Target, a FeoA domain protein from Methanocella: MSGKLDRTVNVGKYKGGEAQVRTILGSQGLDAKTIVLKTHDQHNESWDIVLANGKKVQLLASKKNPSVTIKEV

Starting binder, a 124-residue nanobody: QVKLEESGGGLVQAGGSLRLSCAASERLDDDYFVAWFRQAPGAEREFVAVIDLDDDKTYYADSVKGRFTISRDNAKVTVYLQMNNLKREDTAVYFCAVEAEDEDSPDGWRGYYWGQGTQVTVSS

The two are predicted to dock like this:
């Protein structure tokens, strides 16, 4: 099984918050067990995510960028 | 401040159906997300479904896909959860929640505003 989950996802407009993170992960077929906001400021958020299969990803997003980044940890 | 009231819970046999309602005290802004969560005794609250009120896109937890449907009324004052083919593991208190920007936060952070919950009990 490949462990390469790194990708960039165009979401058009990142509004922030957990609900949109769930929609982004869902669009990529990623089933999250836990979602935790790690850092945030006015425009940027980083999220730590544990998937149901035990793999961990970080989601990096900005309200000024139509694309979000998912990185395997 | 929007207030949410869930209804429609009850006792149902496995294989049955229920429709939950989440009534908002005022029309919900298009910028909002509305989600259903559930919590079984002794468990952490878990995500069930979400609708983006801007474009009506929906997403579901894998455990409920194909059985549950989230929707809203035309006036955007009520959000529903249609639950079909219910299973014993669906027994929980179901909460609706609105995620919206907290204007009191210096970072414009978004958070959930929760209803009181409605009990769903599925007997075998």
């Amino acid at each position: 099984m490949s462990g390469k989950l790194d990708r960039t996802v165009n979401v058009g407009k990142y509004k922030g918050g957990e609900a949109q993170v769930r929609t982004i992960l869902g669009s990529q077929g990623l089933d999250a067990k836990t979602i935790v906001l790690k850092t945030h400021d006015q425009h940027n958020e980083s999220w730590d995510i544990v998937l149901a299969n035990g793999k961990k990803v970080q989601l990096l997003a900005s309200k000024k960028n139509p694309s979000v980044t998912i990185k395997e940890v | 401040q929007v207030k949410l009231e869930e209804s429609g819970g009850g006792l149902v046999q496995a294989g049955g159906s229920l429709r939950l309602s989440c009534a908002a005290s005022e029309r919900l802004d298009d910028d909002y997300f509305v989600a259903w969560f559930r919590q079984a005794p002794g468990a952490e609250r878990e995500f069930v479904a979400v609708i983006d009120l801007d474009d009506d896109k929906t997403y579901y937890a894998d455990s409920v896909k194909g059985r549950f449907t989230i929707s809203r009324d035309n006036a955007k004052v009520t959000v529903y959860l249609q639950m079909n083919n219910l299973k014993r593991e669906d027994t929980a208190v179901y909460f609706c929640a609105v995620e919206a920007e907290d204007e009191d936060s210096p970072d414009g952070w978004r958070g959930y505003y929760w209803g009181q919950g409605t009990q769903v009990t599925v007997s075998s």

The target site comprises a helical face from E18 to S27, the Y14–G17 loop before it, and the polar H40–E45 stretch, along with D31 and K63. The binder's CDR1, CDR2 and framework meet the helix, while CDR3 reaches from the start of that helix to H40. Numbering is sequential along each chain, not by an antibody scheme. All structures and binding effects here come from computation, not measurement.

The first variant is D52→Y/E99→R. In CDR2, D52 forms a salt bridge with target K15; in CDR3, E99 touches target G17 and A19 and hydrogen-bonds to the E18 and A19 backbone. On this prediction, the pair would make binding far weaker, so the starting design remains the current lead. No reliable pose emerges. Backbone NH groups at the start of a helix suit a carboxylate, so arginine is probably a poor match, though the salt bridge is removed too.

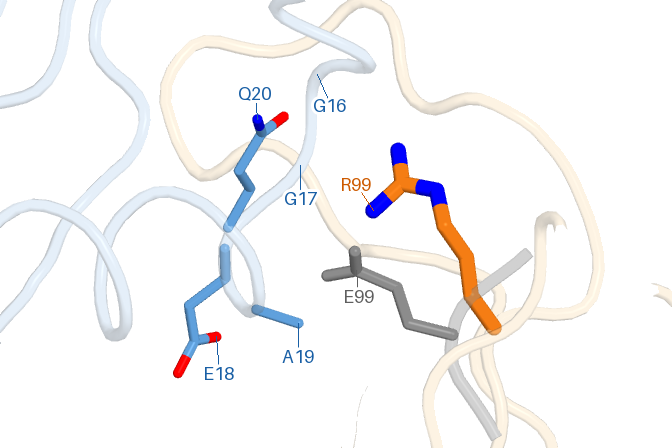
E99→R laid onto the earlier pose near target G16–Q20, with the old side chain gray, the new one orange and target residues blue. In every panel, a dashed line is a polar contact in that particular model; the text goes by what most predictions agree on, which may be fewer bonds.

Y59→H/Y112→F changes a CDR2 tyrosine resting on target G26 and a CDR3 tyrosine against target E18. With both substitutions, predicted affinity rises, and this becomes the current lead. H59 reaches target R22, G26 and D31, and F112 covers E18 and A19. Target K15 trades its salt bridges with binder D52 and D54 for one with binder D31. Broader helix packing may explain the gain, but this variant isolates neither substitution.

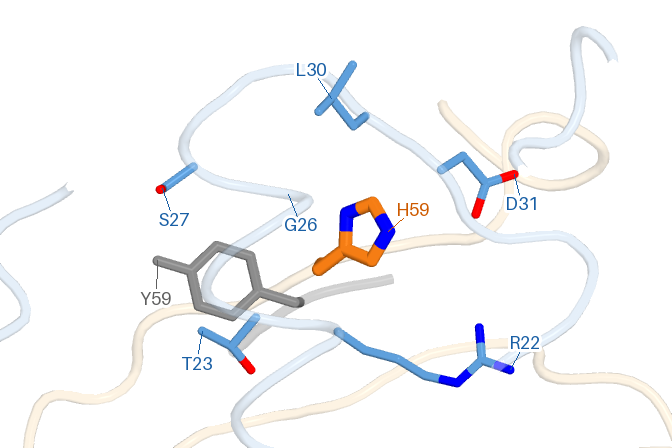
Y59→H beside target R22, G26 and D31.

F33→L/V50→A alters a CDR1 ring lying on target A19 and Q20 and a CDR2 valine grazing A19 and T23. It leaves the nanobody a much weaker predicted binder, with no dependable pose. Shrinking both side chains probably leaves a gap over the helix.

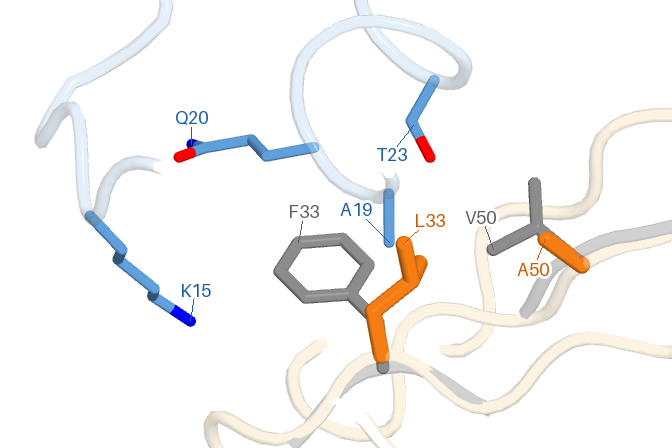
F33→L/V50→A laid onto the earlier pose, with target K15, A19, Q20 and T23.

F33→Y/H59→Y adds a hydroxyl to the ring on target A19 and Q20, and restores tyrosine where histidine touches R22, G26 and D31. This variant's computed affinity increases, making it the current lead. Y33 adds target T23, Y59 lies along T23, G26 and S27, binder E99 gains a hydrogen bond to the Q20 backbone, and binder W109 reaches Y14. The two tyrosines plausibly seat the binder better around T23.

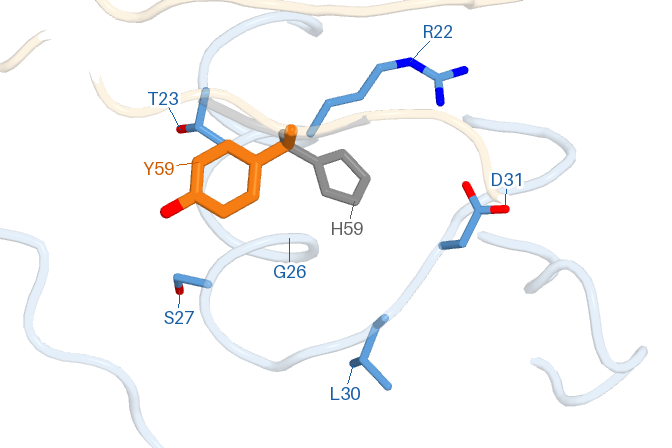
H59→Y with target R22, T23, G26 and S27.

Next is W109→Y/F112→H. In CDR3, W109 contacts target Y14–G16, H40, Q42–E45 and K63, hydrogen-bonding to H40 and the D41 backbone, while F112 covers E18 and A19. Bearing these substitutions, the binder is predicted to bind far less strongly. It cannot be placed with confidence; a smaller ring at 109, a more polar one at 112, or both could be responsible.

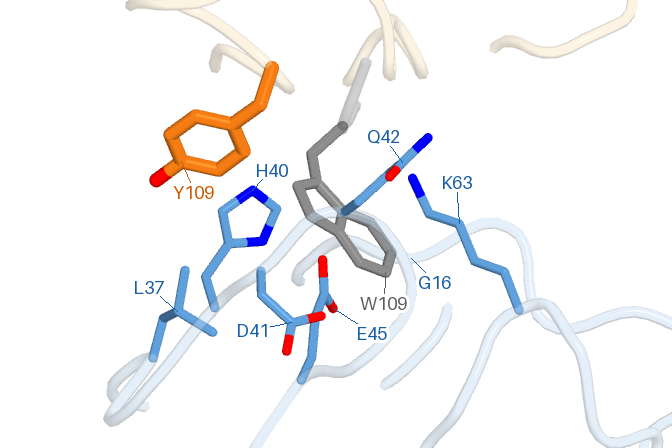
W109→Y among target G16, H40, D41, Q42, E45 and K63.

D102→P changes a CDR3 residue with no lasting target contact. The prediction is that it would weaken binding. Proline makes no steady contact either, but binder E99 loses its bond to the target Q20 backbone. Proline's restricted geometry may shift the loop.

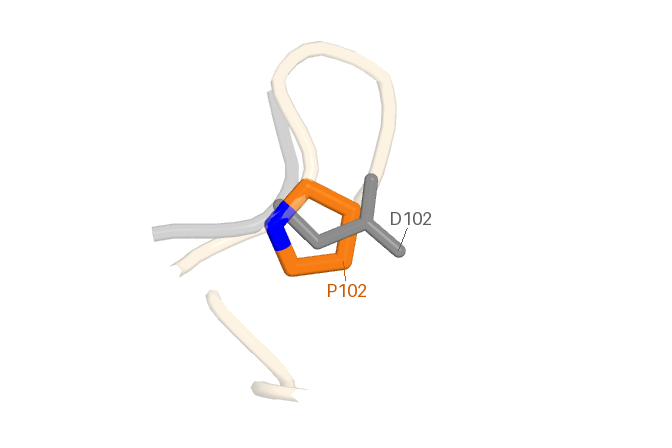
D102→P, with no target residue close enough to draw.

Y59→F/D107→V removes the hydroxyl from the ring on target T23, G26 and S27, and replaces a CDR3 aspartate hydrogen-bonded to target H40. With this pair, modelled affinity falls sharply. F59 keeps only G26, V107 has no steady partner, and binder W109 loses target Y14 and G16. Either lost polar group may have helped position the binder.

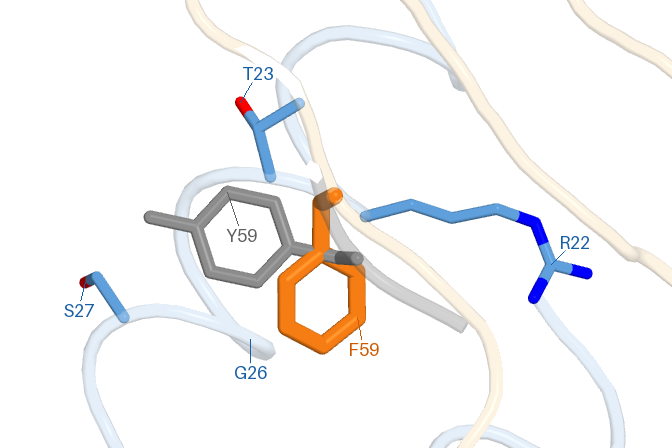
Y59→F beside target R22, T23, G26 and S27.

S105→D replaces a CDR3 serine that has no consistent contact with the target. It leaves the nanobody a stronger predicted binder and joins the current lead. D105 only brushes target H40, so contacts hardly explain the gain; an electrostatic or loop-shape effect is possible.

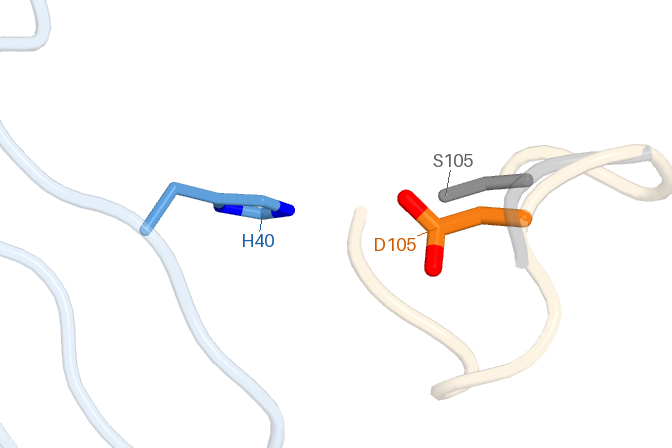
S105→D near target H40.

D55→G/P106→S changes a CDR2 and a CDR3 residue, neither in steady contact with the target. The variant's expected affinity decreases greatly. The new residues also stay clear, yet binder F37, D107 and W109 lose target E18, Q42 and Y14 respectively. Added loop flexibility is a plausible cause.

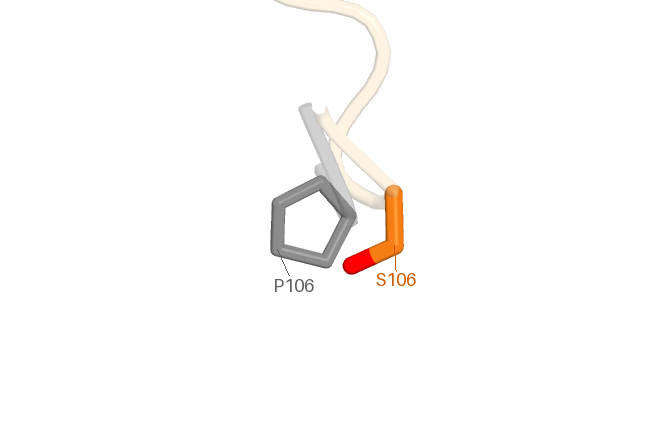
P106→S, with no target residue near enough to show.

Y59→S/G108→Y replaces the ring on target T23, G26 and S27 and a CDR3 glycine that just reaches target K63. Carrying both, the binder is computed to bind much less strongly. No trustworthy pose results, perhaps because serine gives up helix packing or tyrosine crowds the loop.

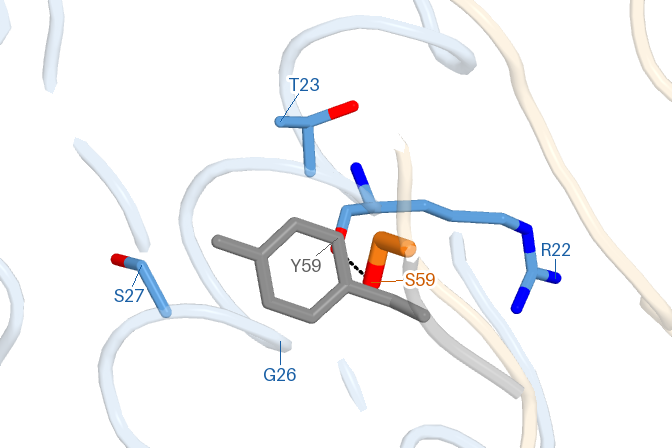
Y59→S facing target R22, T23, G26 and S27.

In D107→R/W109→N, the old aspartate touches target Q42 and has a backbone hydrogen bond with K63, while the tryptophan spans Y14–G16 and H40–E45. As modelled, the pair would make binding weaker. R107 rests against target H40, and N109 makes just a hydrogen bond to it. Losing the indole's broad surface is the likely cost.

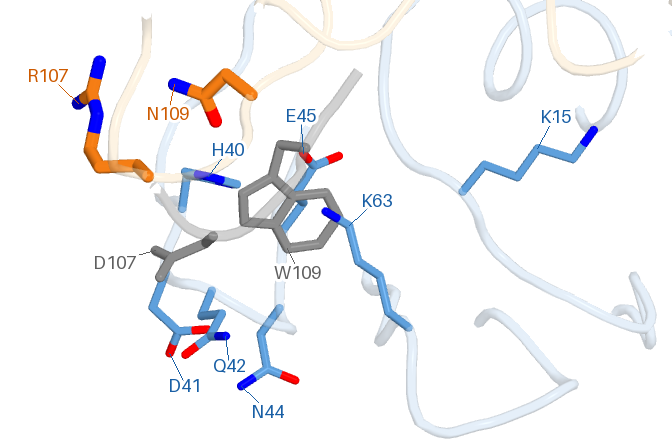
D107→R/W109→N with target K15, H40, Q42 and K63.

F112→Y returns a hydroxyl to the ring on target E18 and A19. With it, predicted affinity drops steeply. Y112 keeps both contacts and even hydrogen-bonds to the A19 backbone, but binder framework residue F37 loses E18. The hydroxyl may disturb neighboring packing or be costly to strip of water, so an extra hydrogen bond need not be a net gain.

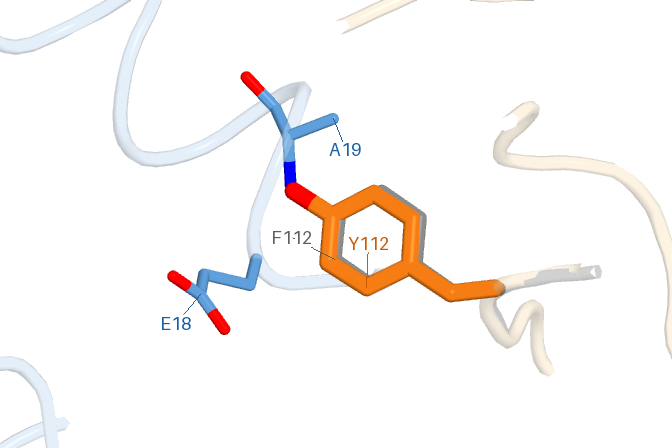
F112→Y against target E18 and A19.

E99→R/F112→I replaces the glutamate bonded to the target's E18–Q20 backbone and the ring on E18 and A19. This leaves a far weaker binder in the prediction, without a credible pose. Both variants containing R99 fare this way, consistent with a need for the carboxylate, though neither isolates it.

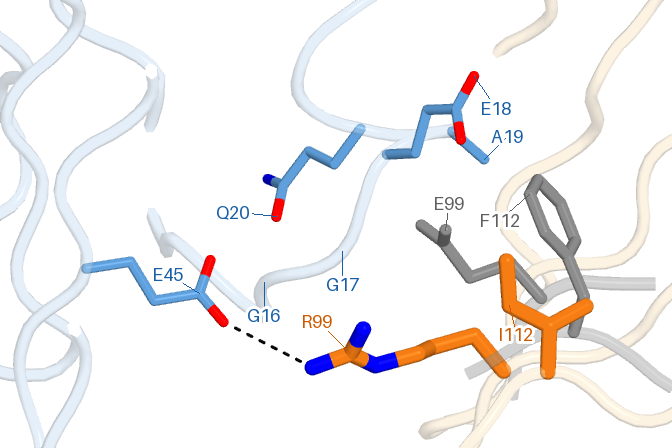
E99→R/F112→I laid onto the earlier pose, with target G16–Q20 and E45.

W109→F/R110→M changes the tryptophan spanning the target's Y14–G16 and H40–E45 segments, and an arginine against the like-charged target K15. The variant's computed affinity decreases markedly. F109 touches only target L37 and H40, and M110 moves to G16 and G17. Any relief of charge repulsion seems outweighed by lost packing.

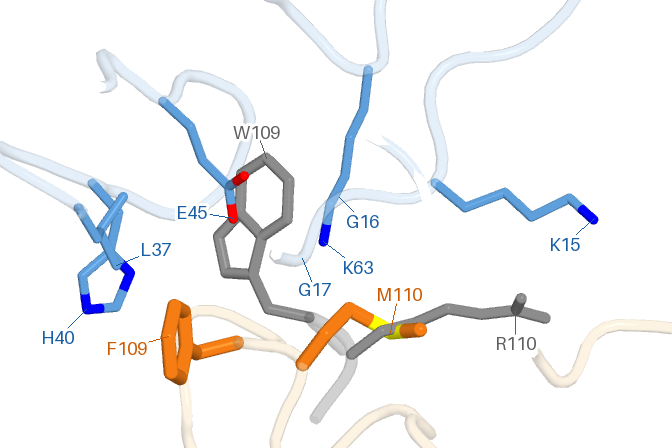
W109→F/R110→M with target K15–G17, L37 and H40.

V50→I/Y59→H alters two residues touching target T23, the tyrosine also covering G26 and S27. Bearing the pair, the binder is expected to bind far less strongly. I50 shifts to target A19 and H59 keeps only G26, so leaving T23 may be the problem. H59 was part of an earlier gain, suggesting that its effect depends on context or that F112 compensated for it.

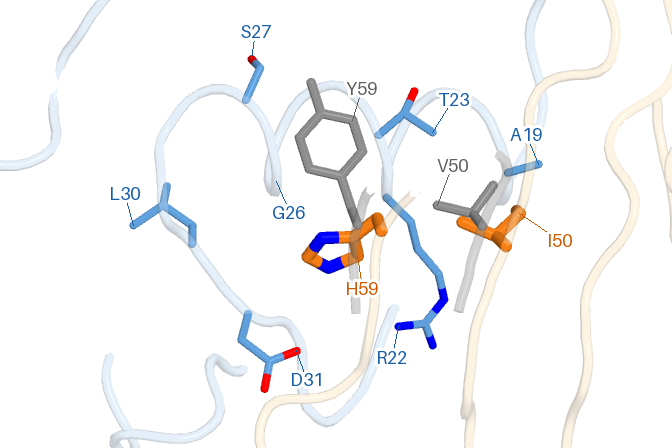
V50→I/Y59→H along target A19, T23, G26 and S27.

D31→E/G108→L lengthens the binder's CDR1 aspartate, which touches target K15, and enlarges the glycine skimming target K63. On this prediction, binding would be much weaker. Neither new residue holds a contact, and binder F37, E99 and W109 each lose one. The added bulk may unseat the loops.

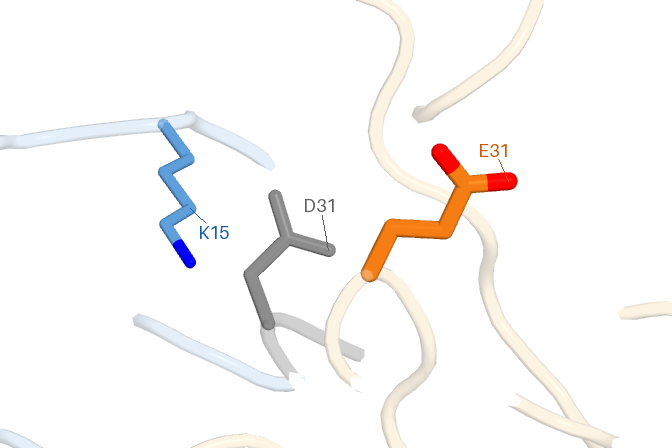
Binder D31→E beside target K15.

V50→E/D105→N replaces the valine on target T23 and the aspartate lightly touching target H40. With these, modelled affinity falls a long way, and no convincing pose is found. Burying a charge against the helix is probably costly, and losing the charge at 105 may add to that.

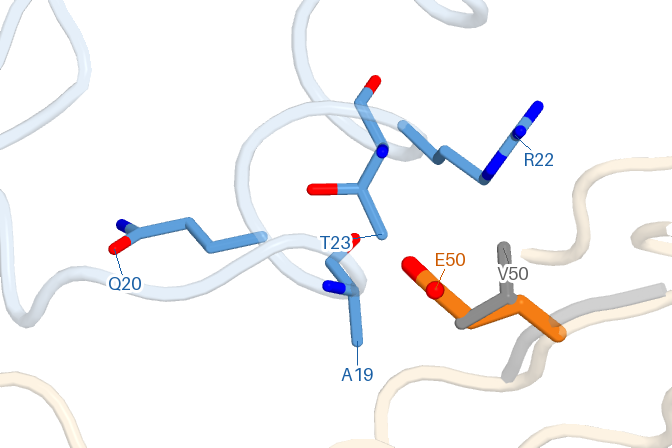
V50→E laid onto the earlier pose, with target A19, Q20, R22 and T23.

The best design overall carries F33→Y/S105→D/Y112→F, with position 59 back at tyrosine. It is predicted to bind far better than the start, through a confidently modelled interface.

Its sequence: QVKLEESGGGLVQAGGSLRLSCAASERLDDDYYVAWFRQAPGAEREFVAVIDLDDDKTYYADSVKGRFTISRDNAKVTVYLQMNNLKREDTAVYFCAVEAEDEDDPDGWRGFYWGQGTQVTVSS

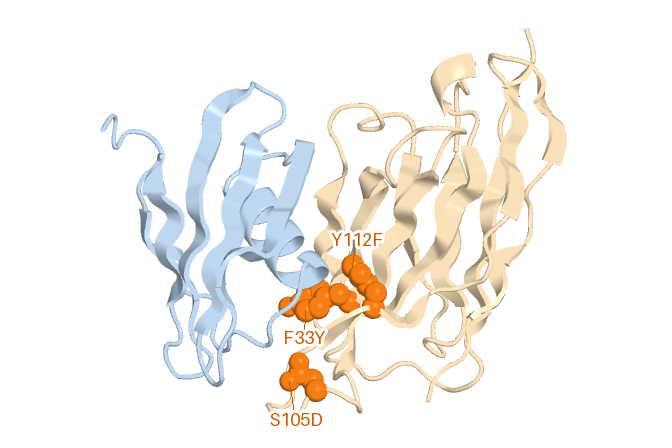
The final complex, with the target pale blue, the binder pale orange and side chains that differ from the start as orange spheres.

Against this target, the predictions favor covering the helix with tyrosines at binder positions 33 and 59 and a valine at 50, supported by framework F37 and F47. At the start of the helix, they favor a glutamate at 99 to accept backbone hydrogen bonds, and phenylalanine over tyrosine at 112. Tryptophan at 109 makes the widest contact, bridging the target's Y14–G16 loop and H40–E45 stretch, and aspartate is preferred to serine at 105.

They argue against proline at 102 and, less certainly because the evidence comes from paired substitutions, against smaller side chains at 33, 59 or 109, arginine at 99, charge at 50, bulk at 108 and loosening the loops at 55 or 106. Even positions that make no steady contact with the target can change predicted binding, probably by shaping the loops that do.